Designing a minibinder against an IS200/IS605 family transposase

A phenylalanine on a strand of the target, an IS200/IS605 family transposase from Planctomycetota, offers its ring to several side chains of a 91-residue minibinder. Around it lie further strands, loops and an arginine-bearing helical region. All structures and binding effects described here are computed, and none has been measured.

Target sequence: MAAHIQLLYHLVFSTKERKPLLRNDELRETVWDYMAGVAHNLQGNALRIGGYYDHAHVLVRIPAKQAVSDFVRQLKCNTSKYINEEKRIQLKFHWQDGYGAFTVSNSQKQSVIDYIDRQLDHHRMRTFKEEYLAMLEAHEVEYDPKYIWE

Starting binder: DAIDYAISLFEGGYDTAEEGADLLQKKFKKLSSKDKKKFVKELAKKAAKLFKKNGMGKIQFYFSDDDDDAEDMLFIIIEFLRFFADWKKNR

A model of the two together, with the target as the first chain:
Amino acid sequence: MAAHIQLLYHLVFSTKERKPLLRNDELRETVWDYMAGVAHNLQGNALRIGGYYDHAHVLVRIPAKQAVSDFVRQLKCNTSKYINEEKRIQLKFHWQDGYGAFTVSNSQKQSVIDYIDRQLDHHRMRTFKEEYLAMLEAHEVEYDPKYIWE
Amino acid sequence: DAIDYAISLFEGGYDTAEEGADLLQKKFKKLSSKDKKKFVKELAKKAAKLFKKNGMGKIQFYFSDDDDDAEDMLFIIIEFLRFFADWKKNR
Repeated sequence: MAAHIQLLYHLVFSTKERKPLLRNDELRETVWDYMAGVAHNLQGNALRIGGYYDHAHVLVRIPAKQAVSDFVRQLKCNTSKYINEEKRIQLKFHWQDGYGAFTVSNSQKQSVIDYIDRQLDHHRMRTFKEEYLAMLEAHEVEYDPKYIWE
Repeated sequence: DAIDYAISLFEGGYDTAEEGADLLQKKFKKLSSKDKKKFVKELAKKAAKLFKKNGMGKIQFYFSDDDDDAEDMLFIIIEFLRFFADWKKNR
């Protein structure tokens, strides 16, 4: 029996201009689920999908014979078409054209999964901290950046 | 230079990763549109070298021809650098 070779990638890409088009929790989870289905139809296997209001993190196995750029292009195109045809948002949904891709070893797999699972909370916490500091600066409140969150 | 210093902050682990991210964002914000694109391409190259140096996998960034994409690409590169810092802590 011939061995089947699949390569594991961590993909990251954002909505165009980082518009927060995936703010709604139910919509975002539906999009991740749909994206996993698209990956499967492209002969891949999504192990985890997550992200935030303005970007996606995808951990996916892709057949070694398939170019990553073609896989990403089709994943984006099919997903954006779905979002726009379902009329779940009032604005037209677009992904940015660019992306990042990182090859993942089996030893790194769980670390990437855990990182993807933390993305929603991580970005919410960073946004909260940025807004709080902006408020303190607007009211000329002194603070020590080193200790403010301790 | 600012990119090299920021890379060293991500190498320091997650404790200094956000300082590195803030430095890159502040430097980027002050650049002209032309220099913004050059900045993110240089950053991408150094991020890829950082991953390779540490025995991690290959990282590649696809840049569109649209000059307006530089901020989106900066964000993506920083997301990978944050992952590096997280991975290094849990190694």

At the outset, the binder's first strand pairs with target residues Tyr99 to Thr103, while its fourth helix lies across the neighbouring surface. Each candidate is made from the best design so far, the parent, and compared with it.

The first candidate carries K58M, I59V, E79G and R82K, and predicted binding is reduced. No reliable pose emerges. In the parent, binder Ile59 rests on target Phe102 and binder Glu79 hydrogen-bonds to target His57 and His123. Smaller side chains may leave gaps there, and glycine may also loosen the helix.

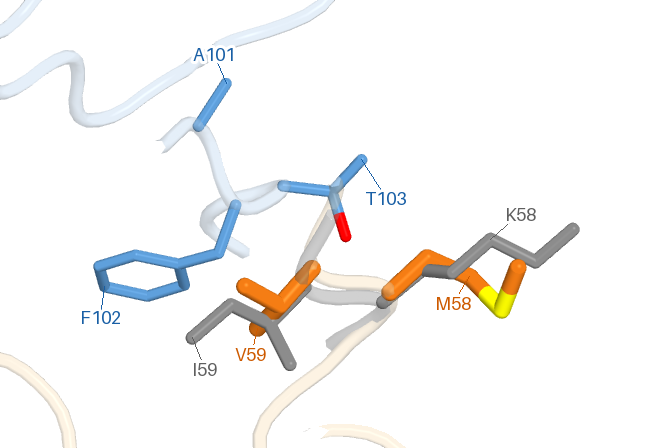
K58M and I59V near target Ala101, Phe102 and Thr103, with old side chains gray, new ones orange and target residues blue. Each close-up shows one of several predicted models, with close polar atoms joined by dashes; some don't hold up in repeat predictions, and the text doesn't count them.

With E71W and F83E, predicted affinity is much lower and the placement is uncertain. Binder Glu71 only grazes the target, but Phe83 lies against target Phe102, Val112 and Tyr115. Putting a charge into this hydrophobic patch is the likelier cause.

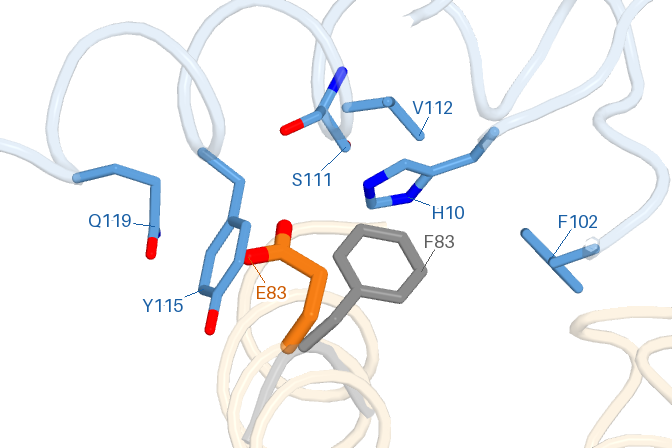
F83E, overlaid on the parent's pose, near target Phe102, Val112 and Tyr115.

Combining F51Y, F61L, F75V and R82M weakens the modelled interaction. Binder Tyr51 still meets target Phe102, and Met82 finds target Tyr115 and His122. However, binder Leu61 only brushes target Gly100, and Val75 keeps target Arg18 while losing His55 and His123. The two lost rings may have covered surface that smaller groups cannot.

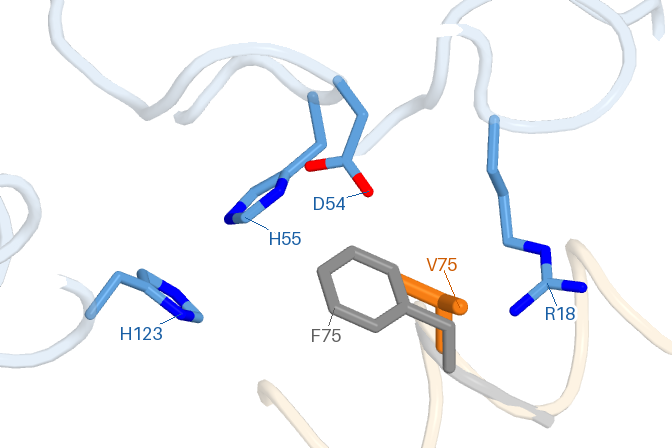
F75V near target Arg18, His55 and His123.

The set G57A, I59L, F61H and R82E is predicted to be strongly deleterious, and yields no dependable pose. Binder Glu82 might have relieved repulsion from target Arg126, but the other substitutions alter the segment lying along target Gly100 to Thr103, which could outweigh any gain.

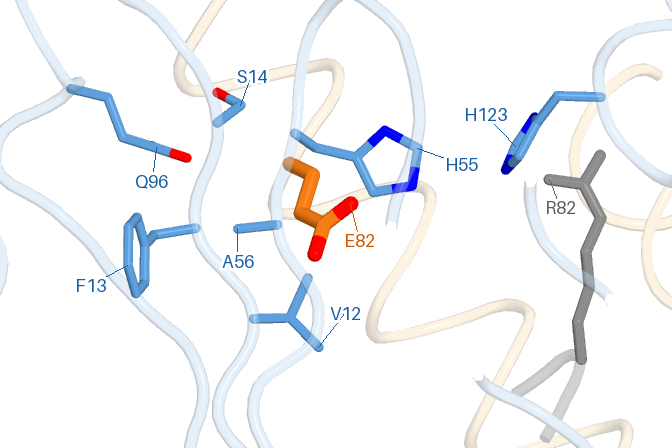
R82E, overlaid on the parent's pose, with target Val12, His55 and His123.

With M56L, Q60E, D72E and E79V, predicted binding is greatly improved, and this candidate becomes the parent. Binder Val79 gives up the glutamate's hydrogen bonds to target histidines and settles against target Val12, plausibly a better match for a partly buried position. Binder Glu72 hydrogen-bonds to target Ser14 instead of the Glu17 backbone, Leu56 shifts from target Phe102 to Gln108, and Glu60 preserves the strand pairing. The gain cannot be assigned to any one substitution.

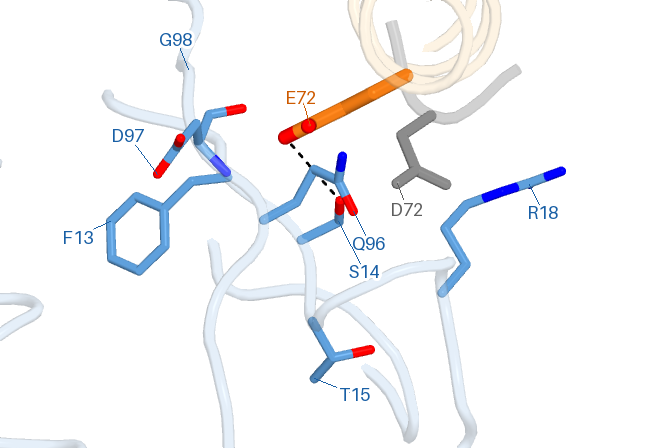
D72E near target Ser14, Arg18 and Gln96.

Next come Y62M, E71W, F80W and W87H, for which predicted affinity is far lower. No trustworthy pose is found. In the parent, binder Tyr62 lies on target Tyr99, and Phe80 fits against target Val12 and Gly100 to Phe102. Tryptophan may be too bulky for that shallow floor.

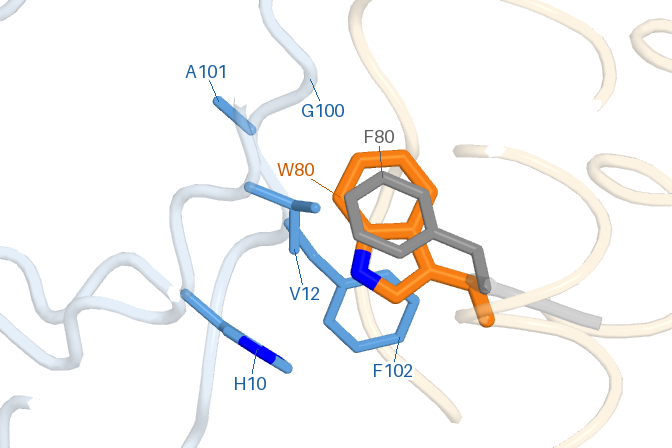
F80W near target Val12, Gly100 and Phe102.

F63Y, I76V, R82K and N90H leave predicted binding essentially unchanged, and the parent stays. Binder Tyr63 loses touch with target Gly98, and Val76 keeps target Val12 but not Tyr99. Meanwhile, binder His90 reaches target Arg118 and Glu18 pairs with target Arg126, so small losses and gains may cancel.

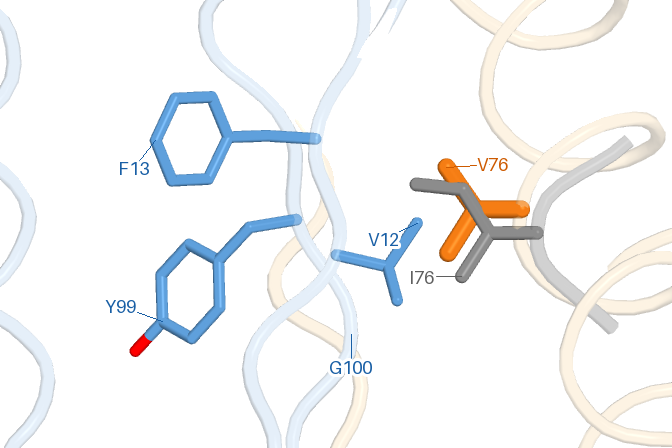
I76V near target Val12 and Tyr99.

The pair F75H and F80H is predicted to be very harmful, leaving the binder without a well-defined position. Both replace a hydrophobic ring with a smaller, polar one. That seems costlier at binder position 80, over target Val12 and Phe102, than at 75, beside the more polar target Arg18 and His55.

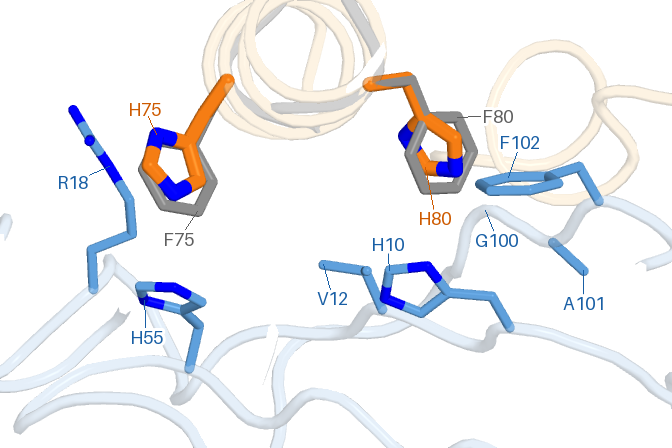
F80H and F75H, overlaid on the parent's pose, near target Val12, Arg18, His55 and Phe102.

Together, E72D, F75H, I76V and R82Y are predicted to be neutral, and are not carried forward. Binder His75 keeps its neighbours and adds a hydrogen bond to target His55, which points to F80H as the main problem in the preceding candidate. Binder Asp72 trades target Ser14 for the backbone of Glu17 and Arg18, Val76 stays on target Val12, and Tyr82 hydrogen-bonds to target Arg126.

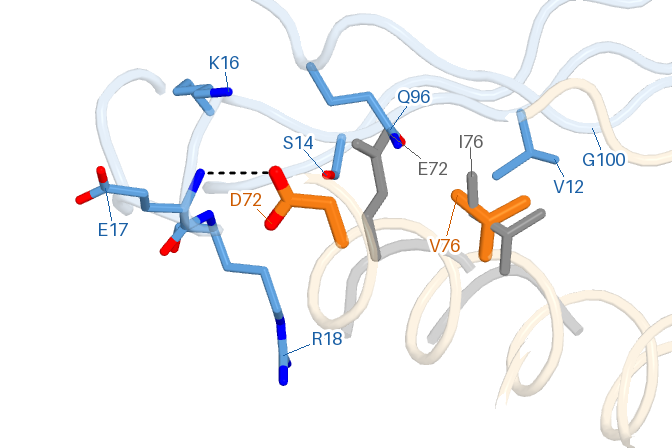
E72D and I76V near target Val12, Ser14, Glu17 and Arg18.

The modelled interaction gets much weaker with E18N, Y62R, F75W and F80M. Binder Asn18 loses only a marginal contact, and the other three keep their partners, so the contacts do not explain the drop. Flexible methionine may fill position 80 less well than a rigid ring.

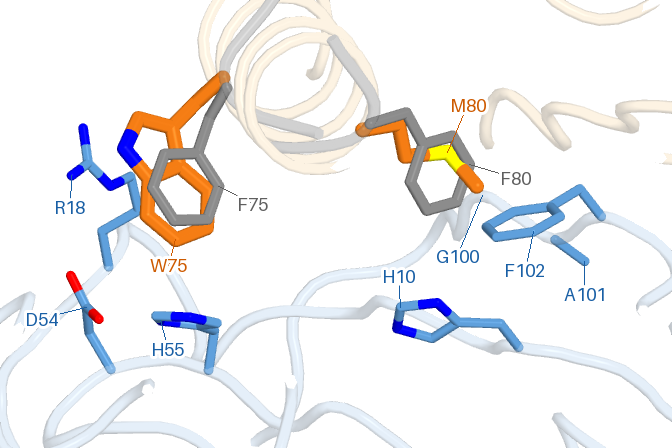
F80M and F75W near target Arg18, His55, Gly100 and Phe102.

For F63L, F75Y, R82H and F83Y, predicted binding is sharply reduced. Both binder tyrosines retain the phenylalanines' contacts, and Tyr83 even hydrogen-bonds to target Ser111. Binder Leu63 leaves target Gly98, and Asp69 approaches the like-charged target Asp97. These changes, or the cost of burying hydroxyl groups, may contribute, but no clear cause appears.

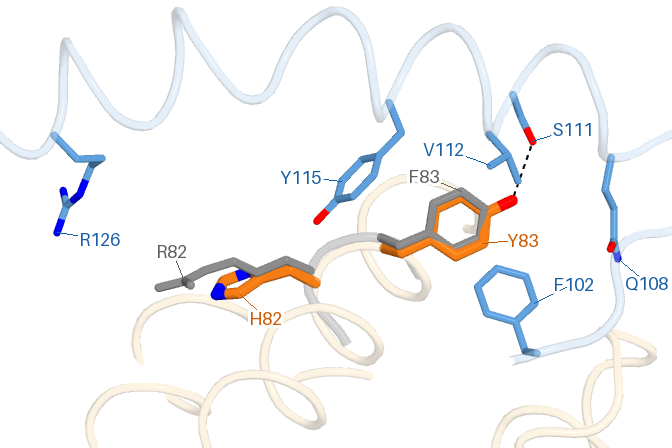
F83Y and R82H near target Phe102, Ser111, Tyr115 and Arg126.

G57Y with D68E gives a much lower predicted affinity. Both positions make only glancing contact before and after, which leaves the result unexplained. Binder Gly57 sits just before the pairing strand, and its loop may need a backbone shape that glycine adopts most easily.

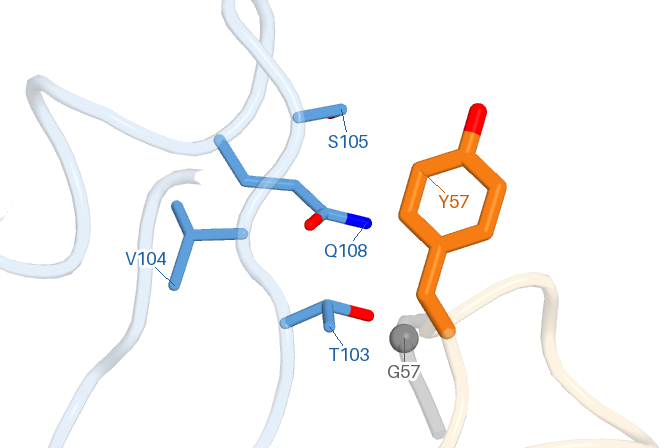
G57Y near target Thr103 and Gln108.

Y14E and D86Y are predicted to be beneficial, and the candidate becomes the new parent. Binder Tyr86 gives up the aspartate's salt bridge to target Arg118 and packs against both that residue and Tyr115. Binder Glu14, at a position with no steady contact before, takes over the salt bridge. The pair thus appears to add packing while keeping the arginine's charge matched.

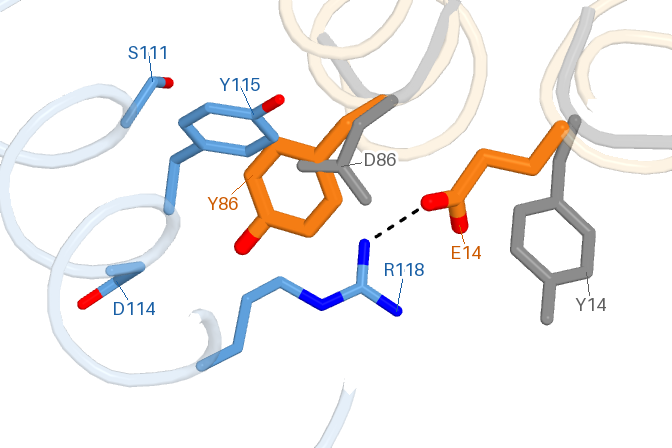
D86Y and Y14E near target Tyr115 and Arg118.

With E18R and S64Y, the modelled interaction is far weaker. Binder Glu18 forms a salt bridge with target Arg126 in the parent, and arginine turns that attraction into a likely repulsion. Binder Tyr64 stays against target Asp97, although Tyr62 loses its contact there.

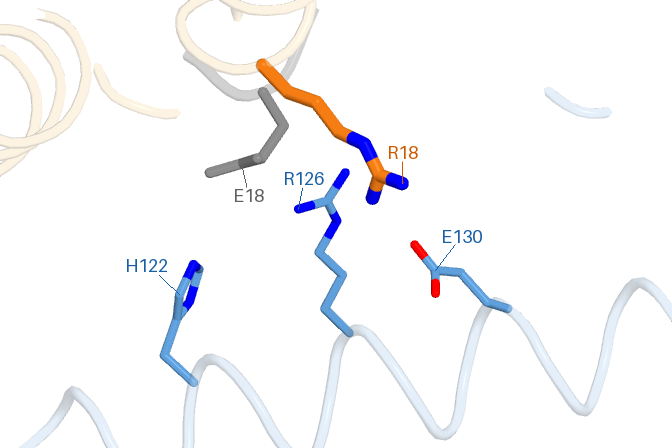
E18R near target His122, Arg126 and Glu130.

The substitutions E14K, K58Q, F61L and E72L are predicted to be highly deleterious. Binder Lys14 loses the salt bridge to target Arg118, Leu61 again only skims target Gly100, and Leu72 withdraws from target Glu17 and Arg18. Binder Gln58 keeps its backbone bonds to target Thr103, so the other three look more responsible.

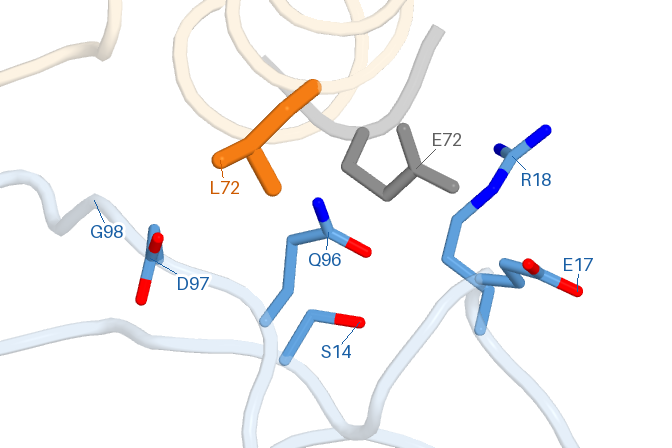
E72L near target Glu17, Arg18, Gln96 and Gly98.

The best design overall carries Y14E, M56L, Q60E, D72E, E79V and D86Y. Its predicted binding is greatly improved over the start, and its interface is modelled with confidence.

Final binder: DAIDYAISLFEGGEDTAEEGADLLQKKFKKLSSKDKKKFVKELAKKAAKLFKKNGLGKIEFYFSDDDDDAEEMLFIIIVFLRFFAYWKKNR

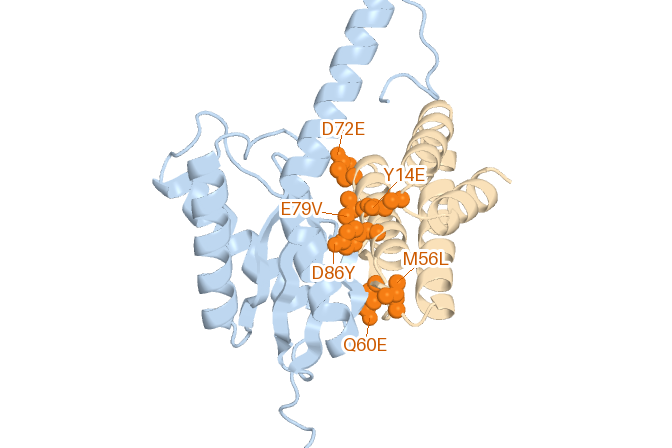
The final complex, with the target pale blue, the binder pale orange and side chains that differ from the start as orange spheres.

The predictions favor a binder that pairs its backbone, through positions 58, 60 and 62, with target Thr103, Ala101 and Tyr99, and covers the adjoining surface with hydrophobic groups. These are phenylalanines at binder positions 61, 80 and 83, isoleucine at 59, and branched side chains at 76 and 79 over target Val12. At the rim, they favor binder Tyr86 against target Tyr115, and acids at binder positions 14 and 18 facing target Arg118 and Arg126. Binder position 72 accepts either acid, 75 accepts phenylalanine or histidine, and 82 is fairly permissive. Although every candidate changes several residues at once, the pattern argues against polar or oversized groups at 80 and 83, replacing Gly57 or Phe61, and placing positive charges at 14 or 18 opposite the target's arginines.